# Designing a minibinder against a MarR family regulator

The target, a MarR family transcriptional regulator from Burkholderiaceae: MRATQYTILSLLAAKGPITMAALADLLSMDRATMGHNLRPLERDGLVTIEVGREDRREREVSLSRLGVKTEAQSKPSWLKAQVHFEQEFGKEDALAMRRLMARIAKLELSADHDAG

The starting binder, 83 residues long: SKKKRLIELFKGGALAEYLVALRKGRKNRKKSRKLIRKLLRKLAKKMDLTPEEVVEAFAESDDEDHQEVAEILAEELEEMKAE

The predicted pose of the binder on its target:
Amino acid sequence: MRATQYTILSLLAAKGPITMAALADLLSMDRATMGHNLRPLERDGLVTIEVGREDRREREVSLSRLGVKTEAQSKPSWLKAQVHFEQEFGKEDALAMRRLMARIAKLELSADHDAG
Amino acid sequence: SKKKRLIELFKGGALAEYLVALRKGRKNRKKSRKLIRKLLRKLAKKMDLTPEEVVEAFAESDDEDHQEVAEILAEELEEMKAE
Repeated sequence: MRATQYTILSLLAAKGPITMAALADLLSMDRATMGHNLRPLERDGLVTIEVGREDRREREVSLSRLGVKTEAQSKPSWLKAQVHFEQEFGKEDALAMRRLMARIAKLELSADHDAG
Repeated sequence: SKKKRLIELFKGGALAEYLVALRKGRKNRKKSRKLIRKLLRKLAKKMDLTPEEVVEAFAESDDEDHQEVAEILAEELEEMKAE
């Protein structure tokens, strides 16, 4: 399972059903890219995509029962990868990298303005 | 190899977090350029690779997520060379 695919499952596990647009925003993807990433997950029965309850022009994405199980089974390998990264990179350097990534990620909220 | 070691580090949560940040930075290239360059240089130094070798390692992987990382970093590498 690719890191992007697991991230989709993990977000759905944490947040419950959310719109496709909201999920795309969380992953910083355009709609076409989000659709390409969701198609294999829906085909494999890991996610369900339904018309929105309040707005039928929206699509809601949720984890299927198999999706819940698959996310839980993948989580140990996911956590092991982060521990391995910290061990090889060193805790201080890994933290510095995360801070740098967080700074880059904050720029999205102020794309049209200098938020620095 | 050093390249193999690099790719092994960027799996699961580590890869996911890195990639989301790079996508967001790509949307705000003017403001993110300096930060992405710093990220590339820190990674290269830590792995005892050149920035070019870092990009190559990601590009040579069969993983689509690694290939996306390579594309974003390659853009910054070209800018670094051009000053």

The binder's second and third helices rest on a largely hydrophobic target surface that includes Trp78, Phe85, Phe89, Met97, Leu100, Met101 and Ile104. Its fifth helix meets target Arg2, Ala3 and Thr4.

Nothing here is measured in a lab: every structure and outcome is computed. Each trial makes replacements in the template, the best design so far, and is compared with it. Residues are the binder's unless assigned to the target.

## Trial 1: L35Y

Leu35, in helix 3, lies against target Leu100, Arg103 and Ile104. Is L35Y a favourable change for binding?

Prediction: Neutral. Tyrosine keeps these contacts and reaches target Leu107, so there seems to be room for a ring but little reward. The template stays.

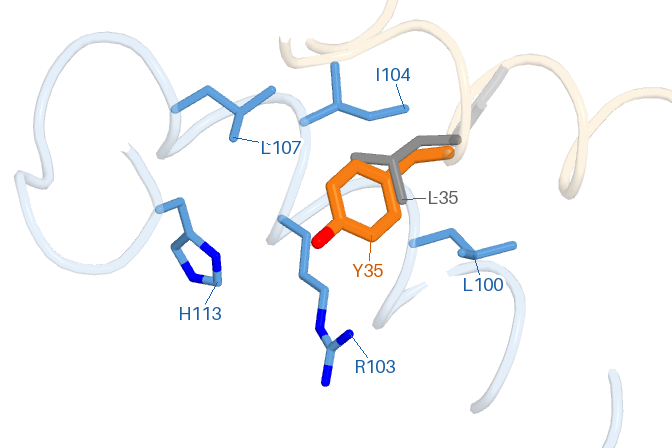
L35Y beside target Leu100, Arg103, Ile104 and Leu107, with the old side chain gray, the new one orange and target residues blue. In every panel, a dashed line is a polar contact in that particular model; the text counts only contacts that most of the models share.

## Trial 2: D65Y

Asp65, in helix 5, forms a salt bridge with target Arg2. It also hydrogen-bonds to the target's Ala3 and Thr4 backbone and Thr4 side chain. Does D65Y gain affinity?

Prediction: No, affinity falls sharply. Tyrosine touches target Arg2 and Thr4 and hydrogen-bonds to target Asn37, but loses aspartate's polar bonds. A compact carboxylate probably suits the exposed amides at the start of this target helix much better.

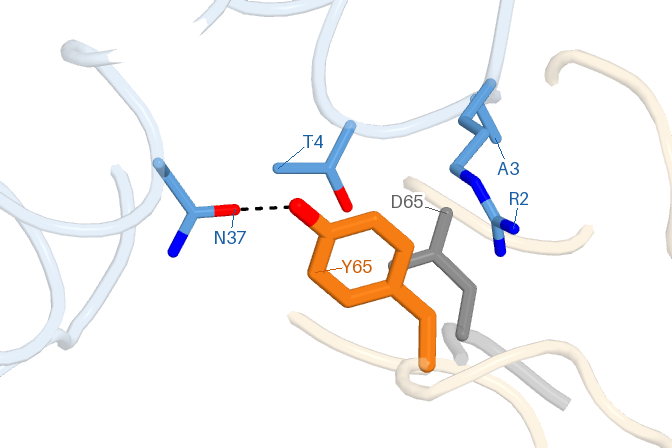
D65Y with target Arg2, Ala3, Thr4 and Asn37.

## Trial 3: A16Y

Ala16, in helix 2, touches target Trp78. Briefly, what does A16Y do to binding?

Prediction: No appreciable effect. Tyrosine meets target Thr7 and Leu27 instead, apparently an even trade.

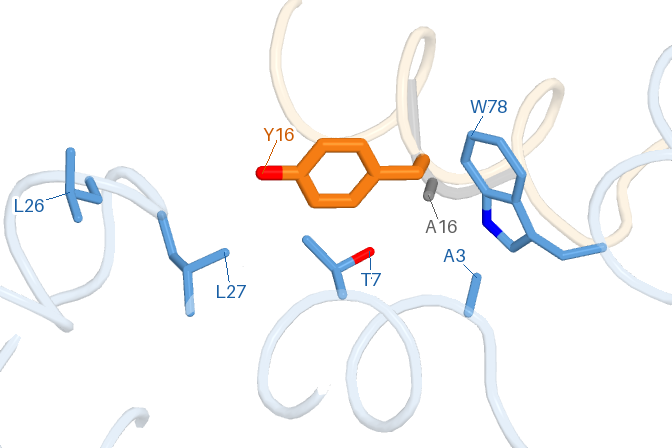
A16Y with target Thr7, Leu27 and Trp78.

## Trial 4: F10Y, K46L, E64Q, D65Q

Loop residue Phe10 touches target Phe85. Lys46, in helix 3, bonds to the target's Phe89 backbone and Asp93, while Glu64 and Asp65 pair with target Arg2. What follows for target engagement when all four change?

Prediction: Probably much weaker engagement. The binder cannot be placed reliably, so its new contacts are unknown. Removing salt bridges at both ends of the site is a plausible cause, but no single replacement can be blamed.

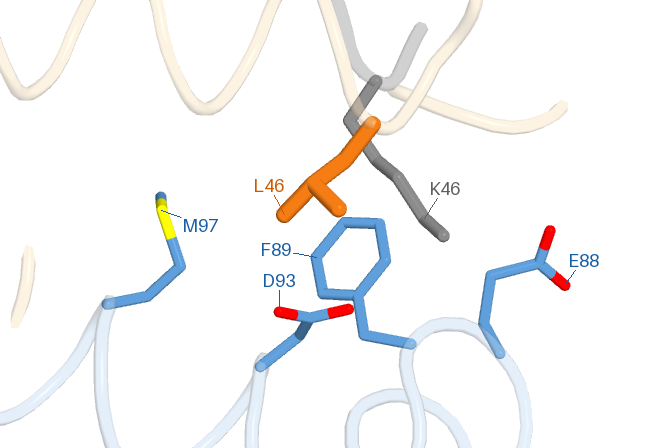
K46L with target Phe89, Asp93 and Met97.

## Trial 5: K24Y

Lys24, in helix 2, rests against target Ser28 and Ala105. Is K24Y worth synthesizing for tighter binding?

Prediction: Probably not; binding looks unchanged. Tyrosine keeps both neighbours, and Arg23 shifts its hydrogen bonding from target Leu27 to Ser28. Lysine's charge seems dispensable.

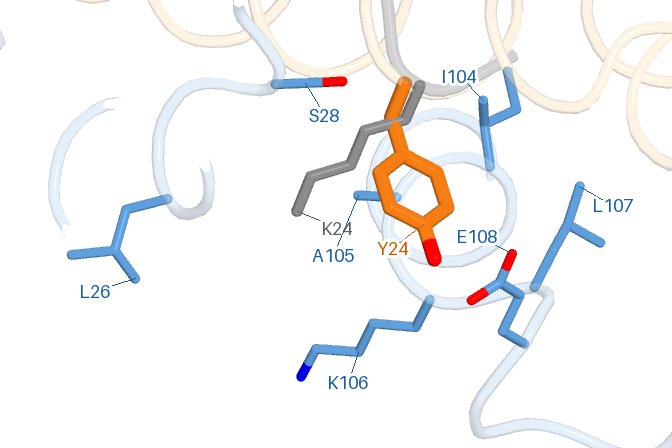
K24Y with target Ser28, Ala105 and Glu108.

## Trial 6: E17Q, R23Q, N28H, I36L

In helix 2, Glu17 pairs with target Arg98, and Arg23 hydrogen-bonds to the target's Thr4 and Leu27 backbone. Asn28 grazes the target around Leu107, and Ile36 grazes target Ile104. Is binding preserved, improved or reduced by these replacements?

Prediction: Reduced. His28 settles against target Leu107 and Leu36 remains peripheral, but both glutamines make only faint contact. Asp65 also loses its bonds to target Thr4. The lost polar links probably matter, though their effects cannot be separated.

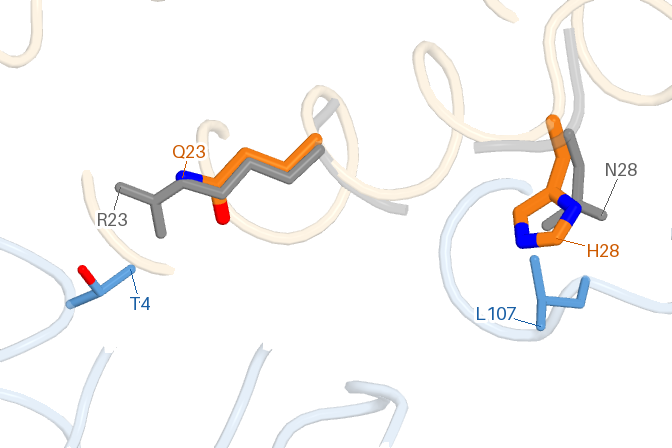
N28H and R23Q with target Thr4 and Leu107, the old binder overlaid on the new pose.

## Trial 7: R29P

Arg29, in helix 3, has no lasting contact with the target. Could R29P favour binding?

Prediction: Neither favourable nor harmful. Proline also stays off the interface, although Leu35 gains contact with target Leu107. A position at the start of the helix probably makes proline tolerable.

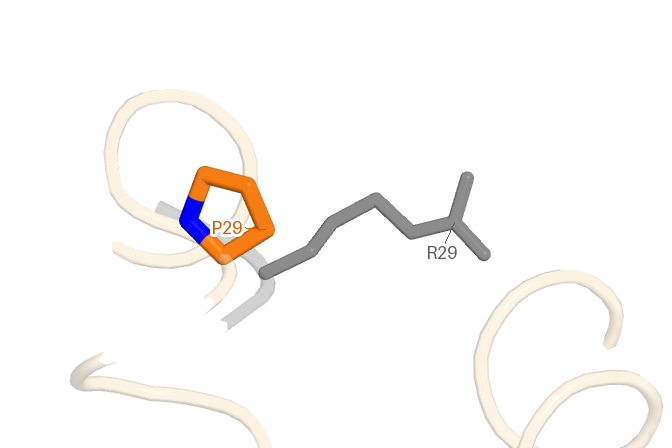
R29P, with no target residue near enough to draw.

## Trial 8: D65S

Asp65 holds target Arg2, Ala3 and Thr4 through charge and hydrogen bonds. Is D65S a gain-of-affinity replacement?

Prediction: No, it reduces affinity. Serine retains only a hydrogen bond to target Thr4. Since both a small and a large neutral residue fall short, aspartate's charge and geometry appear important.

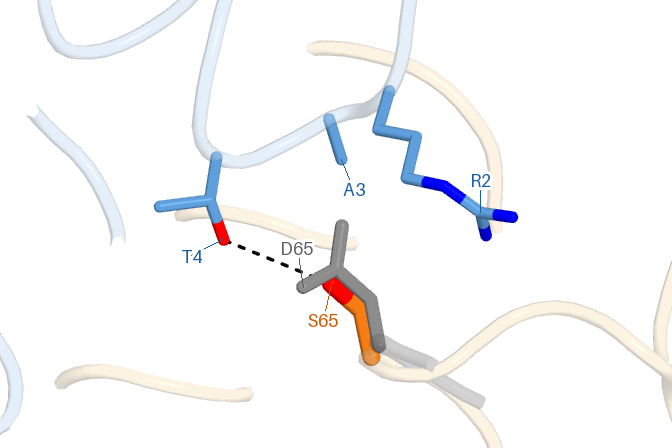
D65S with target Arg2, Ala3 and Thr4.

## Trial 9: K46M

Lys46 lies on target Phe89, hydrogen-bonds to its backbone and pairs with target Asp93. In short, how does K46M affect binding?

Prediction: Essentially no effect. Methionine nestles against target Phe89, Asp93 and Met97, while Lys42 takes over the salt bridge. Together these may offset the lost bonds.

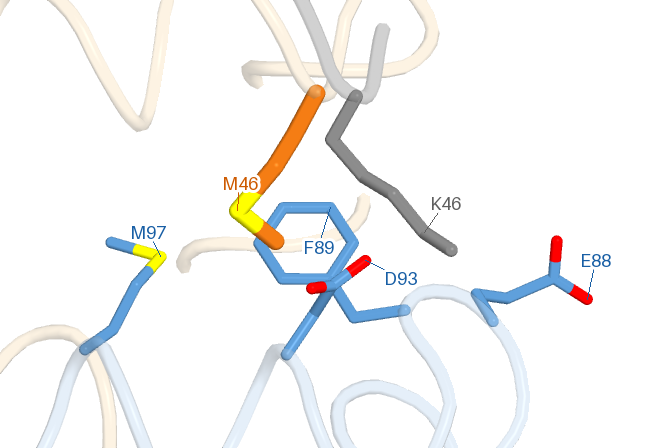
K46M with target Phe89, Asp93 and Met97.

## Trial 10: E64Q

Glu64, in helix 5, forms a salt bridge with target Arg2. What is the consequence of E64Q for engagement?

Prediction: Probably no change. Glutamine still touches the arginine, and Asp65 remains to pair with it, which may make the second charge redundant. The template is still the starting design.

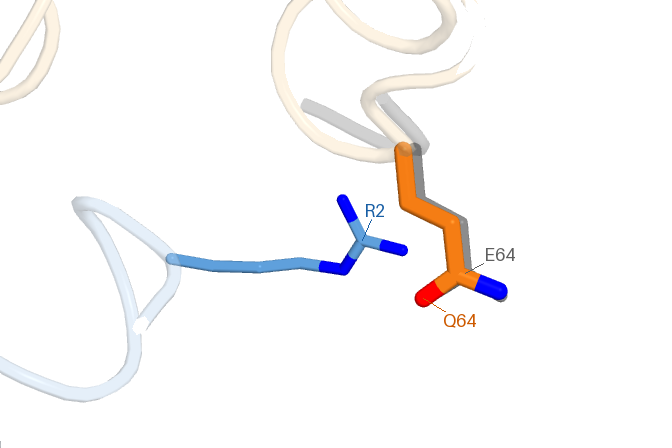
E64Q with target Arg2.

## Trial 11: A14P

Ala14, near the start of helix 2, touches target Phe85. Is A14P worth making if the goal is tighter binding?

Prediction: Yes, likely worth it. Proline contacts target Ala81 and Gln82 as well as Phe85, and Asn28 gains a hydrogen bond to target Glu108. The ring may fill space while steadying the helix's first turn. A14P joins the template.

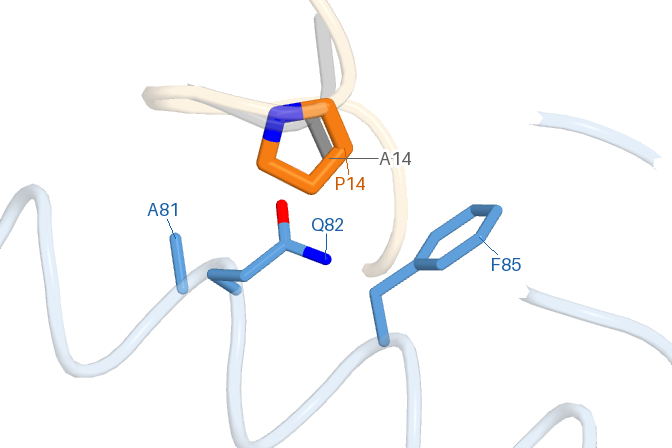
A14P with target Ala81, Gln82 and Phe85.

## Trial 12: L39I

Leu39, in helix 3, sits among target Met97, Leu100 and Met101. Does L39I preserve, improve or reduce binding?

Prediction: Binding is preserved. Isoleucine meets the same residues, suggesting that this hydrophobic patch accepts either shape. Some contacts shift elsewhere, and the template keeps leucine.

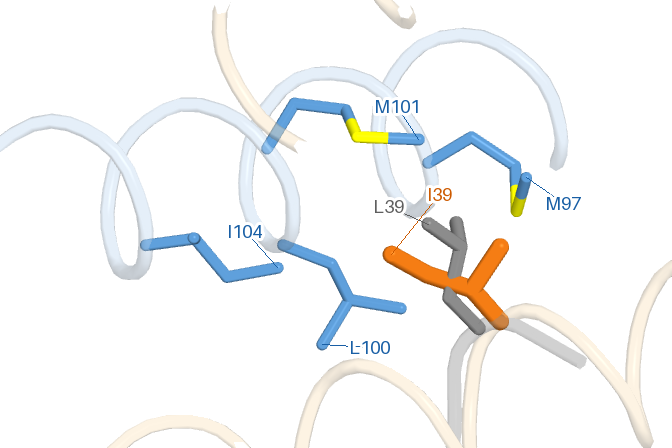
L39I with target Met97, Leu100 and Met101.

## Trial 13: S32A

Ser32, in helix 3, only brushes target Ile104 and Leu107. Would S32A be favourable for binding?

Prediction: Neutral. Alanine just skims target Leu107, so the serine hydroxyl seems to contribute little.

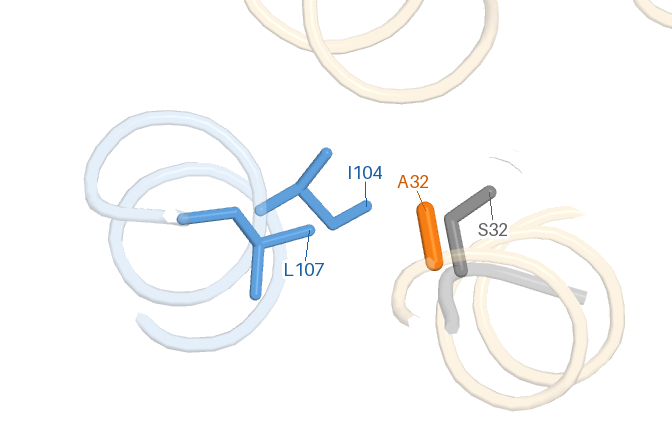
S32A with target Ile104 and Leu107.

## Trial 14: N28H

In this template, loop residue Asn28 hydrogen-bonds to target Glu108. Does N28H raise affinity?

Prediction: No, affinity is about the same. Histidine leans on target Leu107 and Glu108, perhaps making up for the lost hydrogen bond.

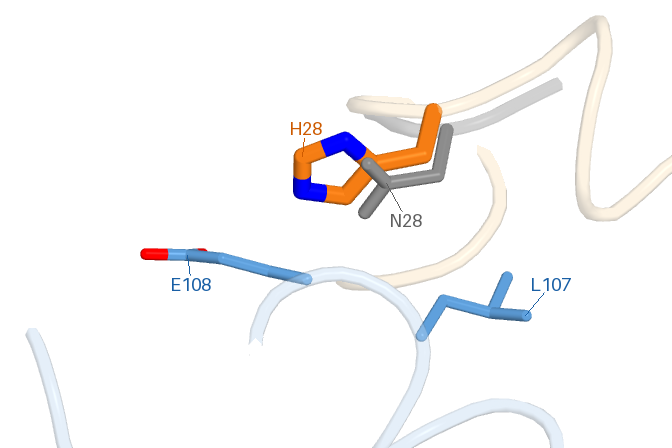
N28H with target Leu107 and Glu108.

## Trial 15: I36F

Ile36, in helix 3, scarcely reaches target Ile104. Briefly, what does I36F mean for binding?

Prediction: No real effect. Phenylalanine contacts that residue more fully, but Ala21 loses touch with it. These and other shifts may cancel out.

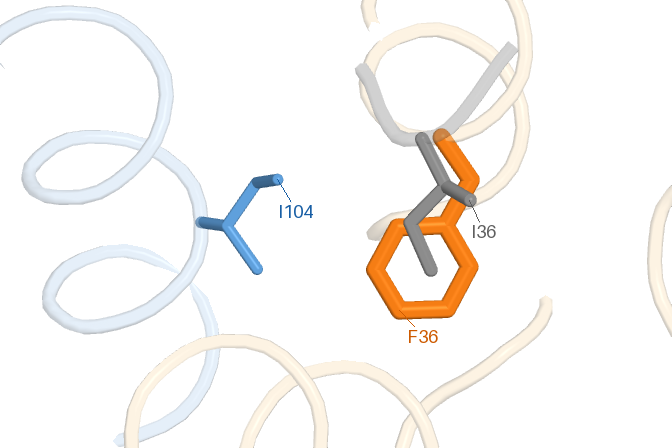
I36F with target Ile104.

## Trial 16: G13M, A16I, E17Y, D65Y

Gly13 grazes target Trp78, Ala81 and Gln82, and Ala16 touches the same tryptophan. Glu17 and Asp65 pair with target Arg98 and Arg2, respectively. How does engagement respond to these replacements?

Prediction: Probably far weaker engagement. Met13 meets target Tyr6, and Ile16 meets target Ala3, Thr4 and Thr7. Tyr17 rests on target Arg98 and Tyr65 bonds to target Asn37, but both salt bridges vanish. D65Y, very costly alone, could explain much of the loss; the others' shares are unknown.

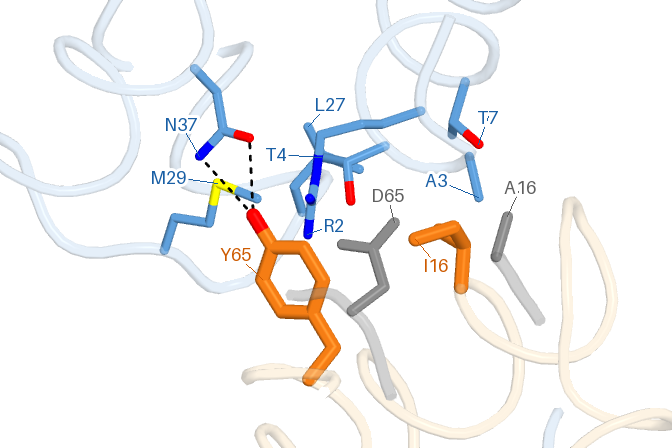
D65Y and A16I with target Arg2, Ala3, Thr4, Thr7 and Asn37.

## Trial 17: F10I, G13P, L39I, K42L

Phe10 touches target Phe85, and Gly13 opens helix 2 near target Trp78. In helix 3, Leu39 meets target Met97, Leu100 and Met101, while Lys42 touches target Leu100. Is this combination worth synthesizing for tighter binding?

Prediction: Yes, likely worth it. Ile10 and Ile39 keep their predecessors' partners. Pro13 fits against target Trp78 and Gln82, and Leu42 against target Phe89, Asp93 and Met97. Broader nonpolar contact and a stiffer helix start may explain the gain. L39I alone is neutral, and the others are not tested singly, so credit belongs to the set. All four enter the template.

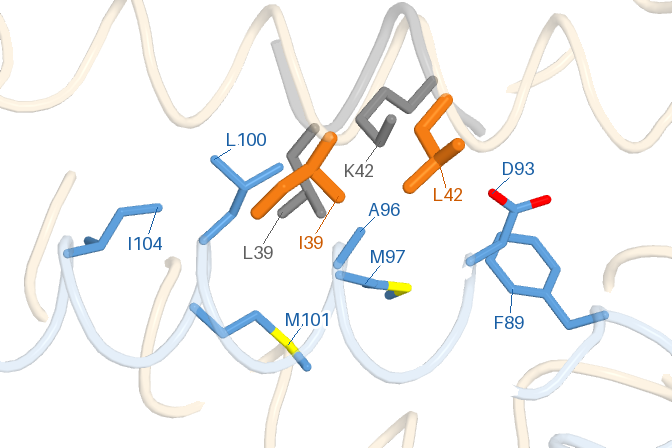
L39I and K42L with target Phe89, Asp93, Met97, Leu100 and Met101.

## The resulting design

The best design carries F10I, G13P, A14P, L39I and K42L, and is predicted to bind far better than the starting binder, with a confidently modelled interface.

Its sequence: SKKKRLIELIKGPPLAEYLVALRKGRKNRKKSRKLIRKILRLLAKKMDLTPEEVVEAFAESDDEDHQEVAEILAEELEEMKAE

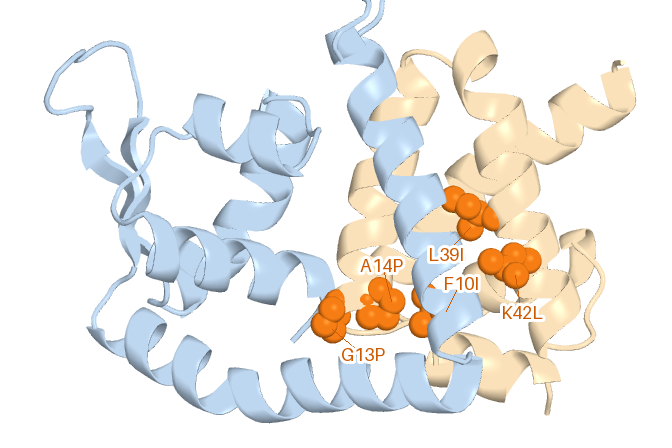
The whole final complex, with the target pale blue, the binder pale orange and side chains that differ from the start as orange spheres.

## What this target wants from a binder

The predictions favour compact, rigid residues at the start of helix 2, facing target Trp78, Gln82 and Phe85. Pro14 helps by itself, and Pro13 belongs to a favourable combination. Nonpolar side chains at binder positions 9, 10, 35, 39, 42 and 43, together with Tyr18 and Ala21, cover the target's hydrophobic stretch from Phe85 to Ile104.

Among polar contacts, the strongest case is for Asp65 against target Arg2, Ala3 and Thr4. Keeping Glu17 for target Arg98 and Arg23 for the target's Leu27 backbone also looks prudent, though that evidence comes from grouped replacements. The charges at binder positions 24, 46 and 64 each appear dispensable alone.

The predictions argue against replacing Asp65 or stripping several polar links at once. Extra bulk is no shortcut either: single aromatic replacements at binder positions 16, 24, 35 and 36 leave expected binding about the same.